# Substitutions in an antibody Fv against a cytochrome c oxidase subunit

Target, a cytochrome c oxidase subunit from seed plants (Spermatophyta): MSDAPPMAEKPTIKVETTPGDWRFPSANQTKRCFTCYIEYNKCIEAKGEGSDECTKYAKCYRSLCPGEWIERWKEQRANGTFAGPL

Starting Fv, numbered sequentially along the heavy (H:) and light (L:) chains: VH: QVQLVESGGGVVQPGRSLRLSCAASGFTFFEYSMHWVRQAPGKGLEWVAVILAYIDETYSVDSVKGRFTISRDNSKNTLFLQMNSLRAEDTAVYYCAKQDYSEDDNEWLEVWGQGTTVTVSS VL: QSVLTQPPSVSAAPGQKVTISCSGSSSNFERHAFSWYQQLPGTAPKLLIYDNNKRASGIPDRFSGSKSGTSTTLGITGLQTGDEADYYCGTVDKSLNSVVFGGGTKLTVL

Predicted starting complex, target first:
């Protein structure tokens, strides 16, 4: 079972978009992005790639996470240096 | 309890290299930005570098760009500062510090290590 | 260049109150949250005040912080000889991913 909340129940955070420079997201935004990425990957591990049950997590991390971060995390997972719980 | 312990300081000649380490415990290391801050003898605090939570992007003060590299090994809970082309003005106590943040995205340096001393002299 | 300016020193007798000012040079500091750090002689800095006015864990309520515009102030009441230290204001600037410190204030308790 995933420890991260589902996309519809994202961790409590201020409703307004984070003010300031979108090039440099806040620690709170980075945490939300990471949480969704982890939940997606736990979901596909449990349910299989392409499962409809994992679509909500995919939508979440794709909307919150820059593609650069996703590619970096994929590389780290492939070479055994990823720090997250995957 | 959060703990940070620096090591690797010493006396070196100008132009040489040194690598500092900071062993961290008591928190989920990769979830927090980590900093190096230095203090020259009799002087104030000067921020040196940061490695960002989750993504490990790095930034440093202009005076050390191209010479110093901050990094970490998240599997060993260890922060590093690789210092190349050392100069006399790099002589300082070097502290590592753990950043924390609020729900309002305000940030501060929550926990500091005891420091490790770097002396650059001919 | 953004600068935080503190008086170089302040002094007062035990039991008295002092304030230490920290003035920001840039209008950008209006949006910043400030923190204060205490450095006892021969030791590492430690967090006193964060988020302008919140005390770090274990810090007695005779330490207080406030912000007005681009400036922040540390207040210390009931001074004790153990409060003799250097005090630094600081702010984390997430747009530059850096930290700006004031020059520090030496507090002497006499």
């Amino acid at each position: 079972m995933s420890d991260a909340p589902p996309m519809a129940e994202k961790p409590t955070i201020k409703v307004e978009t984070t003010p300031g420079d979108w090039r440099f997201p806040s620690a709170n935004q980075t945490k939300r992005c990471f949480t969704c990425y982890i939940e997606y990957n736990k979901c596909i591990e449990a349910k299989g790639e392409g499962s409809d049950e994992c679509t909500k997590y995919a939508k979440c991390y794709r909307s919150l996470c820059p593609g650069e971060w996703i590619e970096r995390w994929k590389e780290q997972r492939a070479n055994g240096t990823f720090a997250g719980p995957l | 309890q959060v703990q940070l312990v620096e090591s690797g300081g010493g006396v070196v000649q100008p132009g040489r290299s040194l690598r500092l380490s900071c062993a961290a415990s008591g928190f989920t290391f990769f979830e927090y930005s980590m900093h190096w801050v230095r203090q020259a003898p009799g002087k104030g605090l000067e921020w040196v570098a940061v490695i960002l939570a989750y993504i490990d992007e790095t930034y440093s003060v202009d005076s050390v760009k191209g010479r110093f590299t901050i990094s970490r090994d998240n599997s060993k809970n260890t922060l590093f500062l690789q210092m190349n082309s050392l100069r006399a003005e790099d002589t300082a106590v070097y502290y590592c510090a753990k950043q924390d943040y609020s729900e309002d995205d305000n940030e501060w340096l929550e926990v500091w290590g005891q420091g490790t001393t770097v002396t650059v002299s001919s | 260049q953004s600068v935080l300016t503190q008086p170089p020193s302040v002094s007062a007798a035990p039991g008295q109150k002092v304030t230490i000012s920290c003035s920001g040079s840039s209008s950008n500091f209006e949006r910043h949250a400030f923190s204060w750090y205490q450095q006892l002689p021969g030791t590492a800095p430690k967090l006193l005040i964060y988020d302008n006015n919140k005390r770090a864990s274990g810090i007695p309520d005779r330490f207080s912080g406030s912000k007005s515009g681009t400036s922040t102030t540390l207040g210390i009441t009931g001074l004790q000889t153990g409060d003799e230290a250097d005090y630094y204001c600081g702010t984390v600037d997430k747009s530059l991913n850096s930290v700006v410190f004031g020059g520090g204030t030496k507090l002497t308790v006499l």

All structures and outcomes here are predictions, with no binding measurements behind them.

## 1. H:Tyr54

The starting design serves as the template, the best design so far. The first variant puts glutamate in place of H:Tyr54, a CDR-H2 residue that packs against target Thr30, Lys31 and Phe34 and hydrogen-bonds through its backbone to target Trp73.

The substitution is predicted to be very harmful, and no reliable pose emerges. A charged carboxylate probably cannot replace the broad ring that covers this helical surface, even with a lysine nearby.

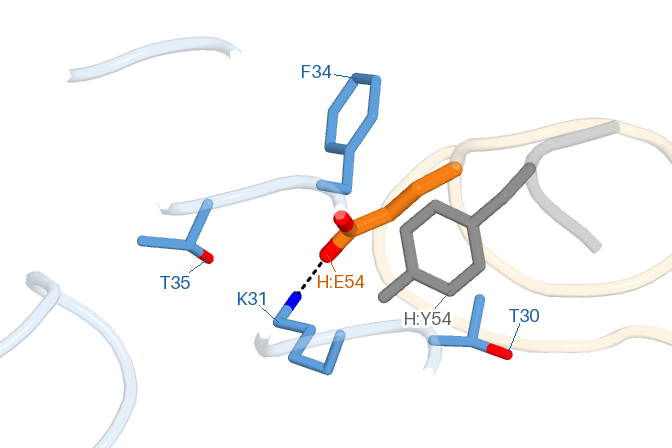
Glutamate (orange) in place of H:Tyr54 (gray), with target Thr30, Lys31, Phe34 and Thr35 in blue. Each close-up shows one of several predicted models, with close polar atoms joined by dashes; only those that persist from model to model count as bonds in the text.

## 2. H:Tyr59 and H:Asp105

This variant has leucine in place of H:Tyr59 in CDR-H2 and tyrosine in place of H:Asp105 in CDR-H3. H:Tyr59 rests on target Phe24, while H:Asp105 packs against and hydrogen-bonds to target Ser26 and Asn28.

It is a poorer predicted binder, with an uncertain placement. Lost aromatic packing, lost hydrogen bonds or both could be responsible.

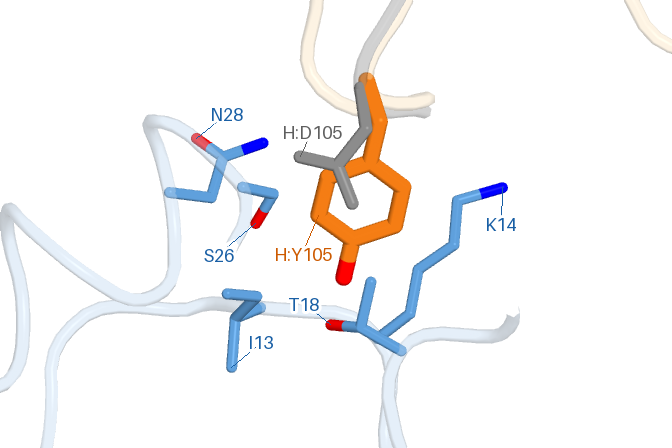
Tyrosine in place of H:Asp105, laid onto the template's pose, with target Ile13, Lys14, Thr18, Ser26 and Asn28.

## 3. H:Asp105 and L:Lys94

Leucine goes in place of H:Asp105, the partner of target Ser26 and Asn28, and serine in place of L:Lys94, a CDR-L3 residue that grazes target Phe24 and Ser26.

Together they are predicted to be harmful, and the pose is unresolved. Leucine's side chain cannot hydrogen-bond, which may matter here, although the light-chain substitution could also contribute.

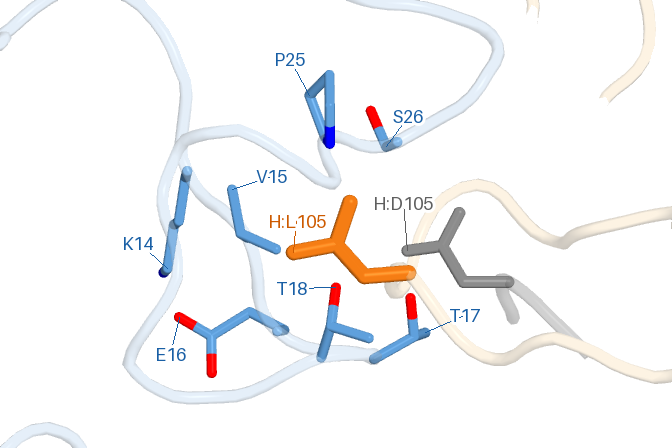
Leucine in place of H:Asp105, with target Lys14 to Thr18, Pro25 and Ser26.

## 4. H:Phe30 and L:Lys94

Valine appears in place of both H:Phe30 and L:Lys94. The CDR-H1 phenylalanine lies against target Phe34, Ala83 and Gly84; the lysine only brushes target Phe24 and Ser26.

The result is a poorer predicted binder without a dependable pose. Valine may be too short to reach both the target helix and the neighboring loop, but neither substitution is tested alone.

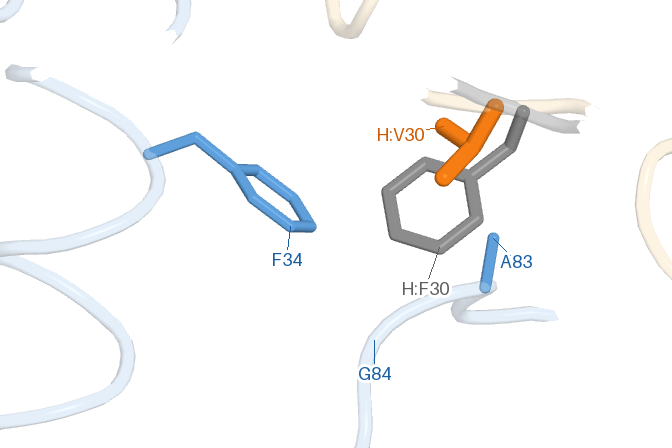
Valine in place of H:Phe30, with target Phe34, Ala83 and Gly84.

## 5. H:Ser102

The substitution is lysine in place of H:Ser102, whose backbone hydrogen-bonds to target Asn28 from CDR-H3.

It is predicted to be harmless but brings no gain, so the template stands. The pose shifts and H:Glu57 gains packing against target Arg72. The hydrogen bond survives, presumably because a backbone contact depends little on the side chain.

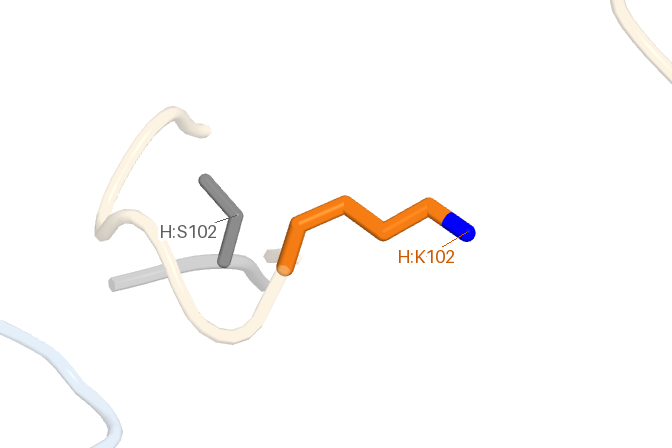
Lysine in place of H:Ser102, with no target residue close enough to draw.

## 6. H:Glu107

Here aspartate stands in place of H:Glu107, a CDR-H3 residue in faint contact with target Ala27.

Predicted binding is about the same, and the template keeps glutamate. Aspartate makes the same faint contact, while H:Glu57 again gains packing against target Arg72. Shortening a peripheral side chain while keeping its charge seems to cost little.

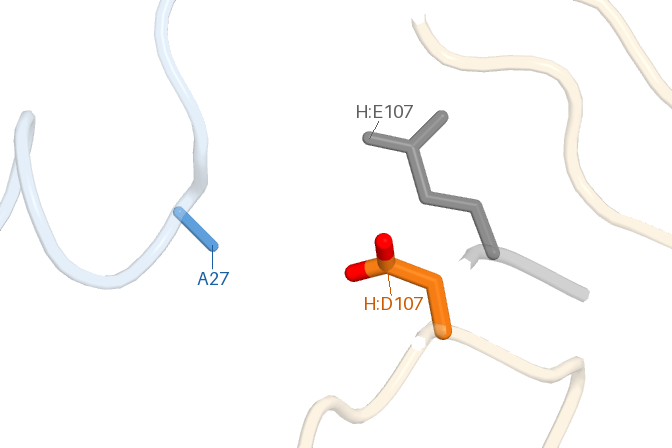
Aspartate in place of H:Glu107, with target Ala27.

## 7. L:Val92

This variant carries leucine in place of L:Val92, which sits in CDR-L3 and makes no consistent contact with the target.

The substitution is predicted to be neutral and is not kept. Leucine makes no lasting contact either, so its extra carbon probably has little bearing on the interface.

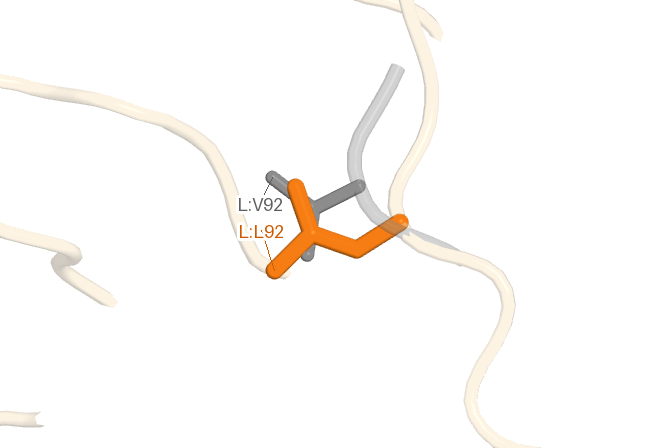
Leucine in place of L:Val92, with no target residue near enough to show.

## 8. H:Phe30 and H:Ile55

Leucine goes in place of both H:Phe30 and H:Ile55. The phenylalanine covers target Phe34, Ala83 and Gly84. The CDR-H2 isoleucine leans on target Trp69, and its backbone hydrogen-bonds to target Arg72.

This pair is predicted to be harmful, leaving no trustworthy model of the complex. Both positions stay hydrophobic, which suggests that shape matters at one or both.

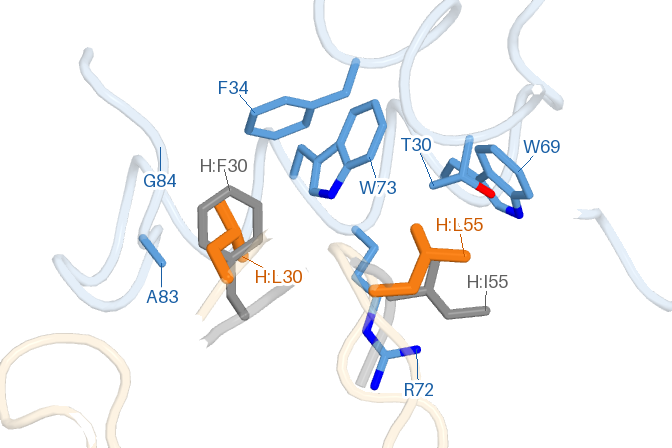
Leucines in place of H:Phe30 and H:Ile55, with target Thr30, Phe34, Trp69, Arg72, Trp73, Ala83 and Gly84.

## 9. H:Phe30 and H:Glu57

Tyrosine in place of H:Phe30 comes with aspartate in place of H:Glu57. The phenylalanine contacts target Phe34, Ala83 and Gly84. The CDR-H2 glutamate forms a salt bridge with target Arg72 but lies near the like charge of target Glu68.

The variant is a better predicted binder and becomes the template. H:Tyr30 keeps the same packing partners, and H:Asp57 keeps the salt bridge without the close approach to Glu68. The shorter acid may relieve repulsion, though its effect cannot be separated from the tyrosine's.

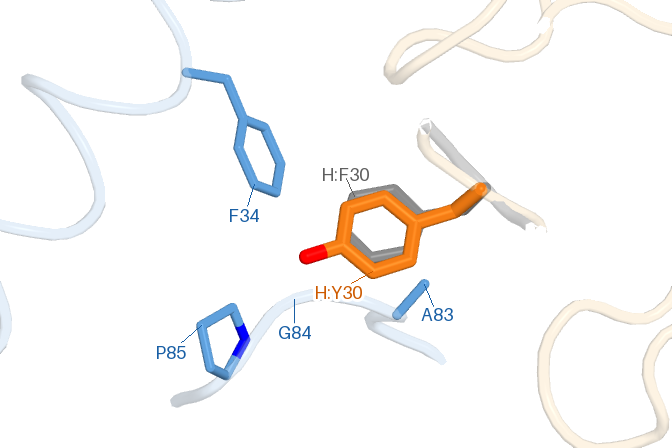
Tyrosine in place of H:Phe30, with target Phe34, Ala83, Gly84 and Pro85.

## 10. L:Asn97

Aspartate is tried in place of L:Asn97, a CDR-L3 residue that packs against target Phe24.

The substitution is predicted to be helpful and is carried forward. The pose shifts, the contact with Phe24 becomes slight, and H:Asp105 gains a hydrogen bond to the backbone of target Asn28. The benefit may come from this repositioning, or from a negative charge near the target loop bearing Arg23.

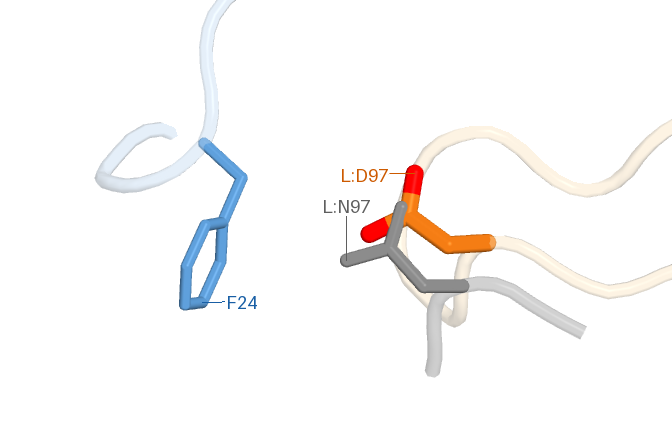
Aspartate in place of L:Asn97, with target Phe24.

## 11. H:Tyr30 and L:Asp97

This variant puts phenylalanine in place of H:Tyr30 and asparagine in place of L:Asp97, both as in the starting design. The tyrosine lies on target Phe34, Ala83 and Gly84; the aspartate skims target Phe24.

It is a poorer predicted binder and is set aside. H:Phe30 keeps Phe34 and Ala83 but loses Gly84, and L:Asn97 only brushes target Arg23 and Phe24. The hydroxyl, the negative charge or both appear useful.

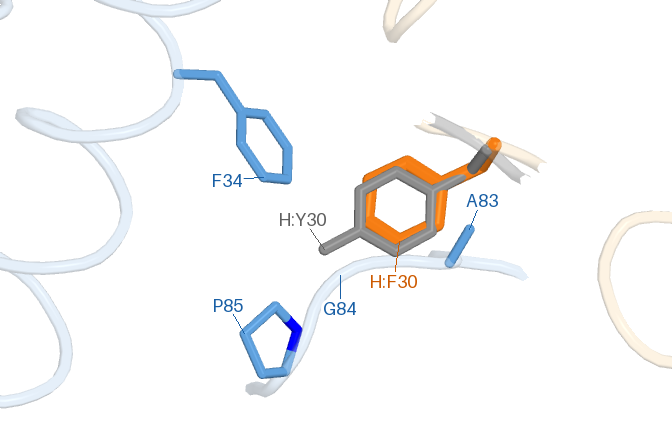
Phenylalanine in place of H:Tyr30, with target Phe34, Ala83, Gly84 and Pro85.

## 12. L:Lys94

Aspartate in place of L:Lys94 reverses the charge of a residue with no persistent target contact in the current template.

Predicted binding is essentially unchanged, so lysine stays. In a shifted pose, the aspartate grazes target Arg23, H:Leu52 gains packing against target Pro25, and H:Ile55 against target Trp73. H:Asp105 loses its bond to the backbone of target Asn28, so gains and losses may cancel.

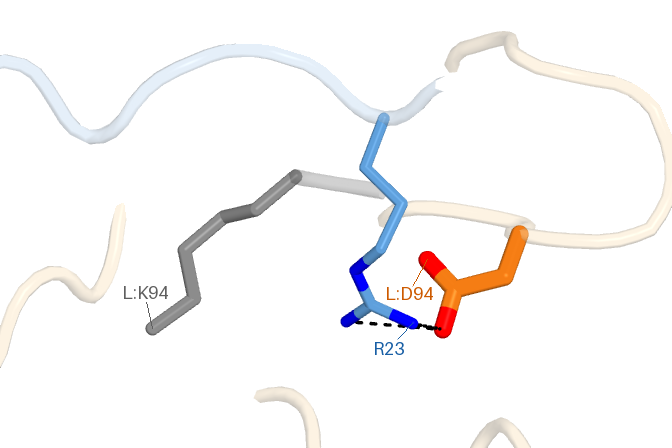
Aspartate in place of L:Lys94, with the template laid onto the new pose and target Arg23 drawn.

## 13. H:Ile55 and H:Tyr59

CDR-H2 receives phenylalanine in place of H:Ile55 and methionine in place of H:Tyr59. The isoleucine contacts target Trp69 and, through its backbone, Arg72; the tyrosine rests on target Phe24.

A far poorer predicted binder results, and it cannot be placed reliably. A ring might crowd the helix around Trp69, or flexible methionine might replace tyrosine badly.

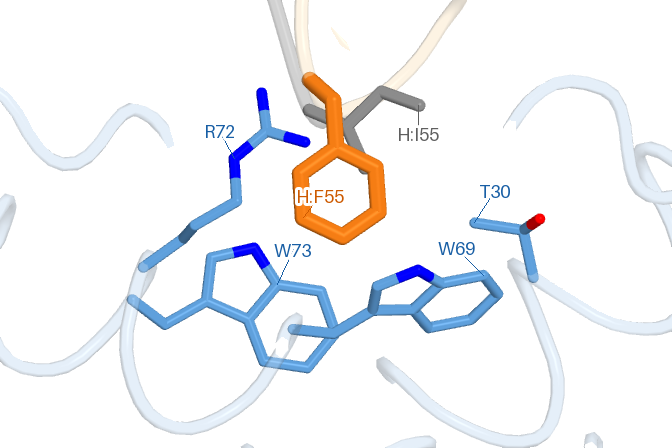
Phenylalanine in place of H:Ile55, with target Thr30, Trp69, Arg72 and Trp73.

## 14. H:Tyr101

The substitution is valine in place of H:Tyr101, which packs against target Ala27 and Asn28 from CDR-H3.

Valine is predicted to be helpful and joins the template. It touches the same residues only lightly, so its own contacts do not explain the gain. One possibility is that removing the bulky ring lets neighboring loops settle against the target.

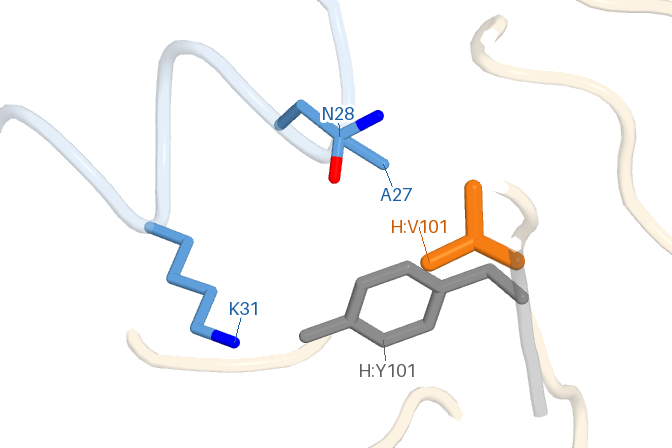
Valine in place of H:Tyr101, with target Ala27, Asn28 and Lys31.

## 15. L:Asp97

Tyrosine goes in place of L:Asp97, which in the current template packs against target Arg23 and forms a salt bridge with it.

This substitution is predicted to be strongly harmful, and aspartate stays. The tyrosine lies against target Phe24 and hydrogen-bonds to the backbone of target Pro25, but Arg23 loses its salt bridges to this position and to H:Glu107. The new contacts apparently cannot make up for the lost charge pairing.

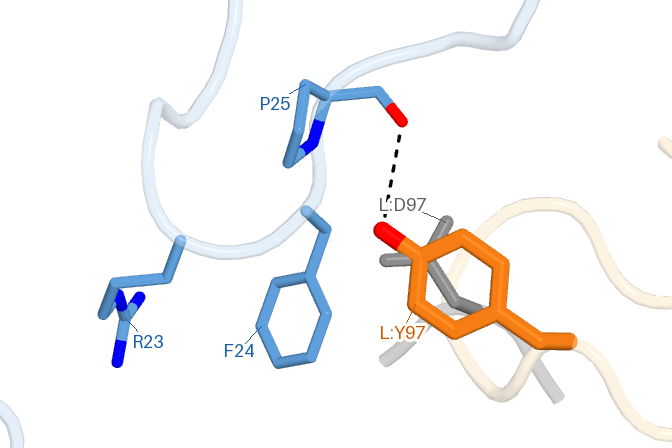
Tyrosine in place of L:Asp97, with target Arg23, Phe24 and Pro25.

## 16. H:Tyr30 and L:Lys94

This variant combines lysine in place of H:Tyr30 with arginine in place of L:Lys94. The tyrosine covers target Phe34, Ala83 and Gly84. L:Lys94 now packs against target Trp22 and shares a backbone-to-backbone hydrogen bond with target Arg23.

It is a much poorer predicted binder, with no credible pose, and is dropped. Exchanging a ring for a charge on a nonpolar patch is a plausible cause, though the larger arginine may also fit poorly.

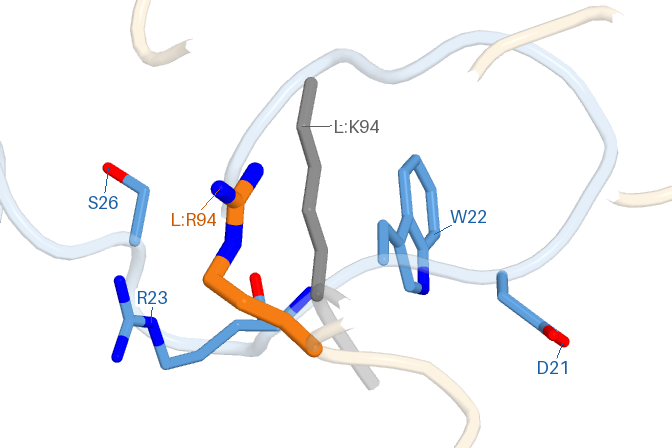
Arginine in place of L:Lys94, laid onto the template's pose, with target Asp21, Trp22, Arg23 and Ser26.

## The resulting design

The best design is variant 14, a far better predicted binder than the start. It carries H:Tyr30, H:Asp57, H:Val101 and L:Asp97.

Its sequence: VH: QVQLVESGGGVVQPGRSLRLSCAASGFTFYEYSMHWVRQAPGKGLEWVAVILAYIDDTYSVDSVKGRFTISRDNSKNTLFLQMNSLRAEDTAVYYCAKQDVSEDDNEWLEVWGQGTTVTVSS VL: QSVLTQPPSVSAAPGQKVTISCSGSSSNFERHAFSWYQQLPGTAPKLLIYDNNKRASGIPDRFSGSKSGTSTTLGITGLQTGDEADYYCGTVDKSLDSVVFGGGTKLTVL

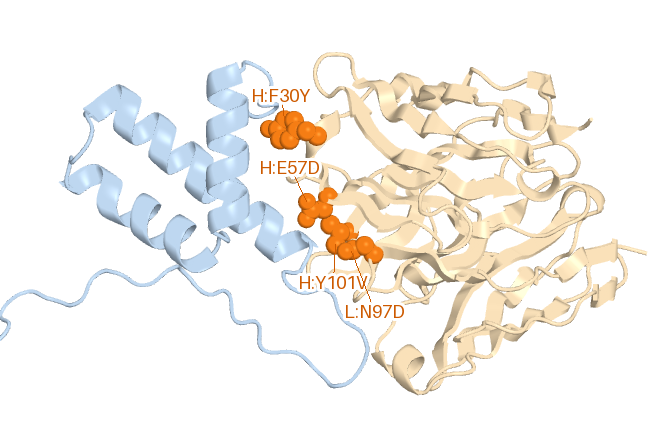
The whole final complex, with the target pale blue, the binder pale orange and the side chains that differ from the start as orange spheres.

## What the predictions favor

Around target Phe34, the predictions favor aromatic rings, supplied by H:Tyr30 and H:Tyr54. Along the target helix bearing Trp69 and Arg72, they favor a branched hydrophobic residue, H:Ile55, beside a short acid, H:Asp57, that reaches Arg72 while avoiding target Glu68. Of these positions, only H:Tyr54 is tested alone.

Target Ser26 and Asn28 appear to suit a small hydrogen-bonding partner, H:Asp105, supported by backbone bonds to Asn28 from H:Ser102 and H:Glu103. Nearby, compact H:Val101 is preferred to tyrosine. Target Arg23 pairs with the acids L:Asp97 and H:Glu107, while L:Lys94 and L:Ser95 pack against target Trp22.

The clearest things to avoid are glutamate in place of H:Tyr54 and tyrosine in place of L:Asp97. Paired substitutions also argue, less directly, against removing the ring of H:Tyr30 or H:Tyr59, reshaping H:Ile55, or putting a bulky, uncharged residue in place of H:Asp105.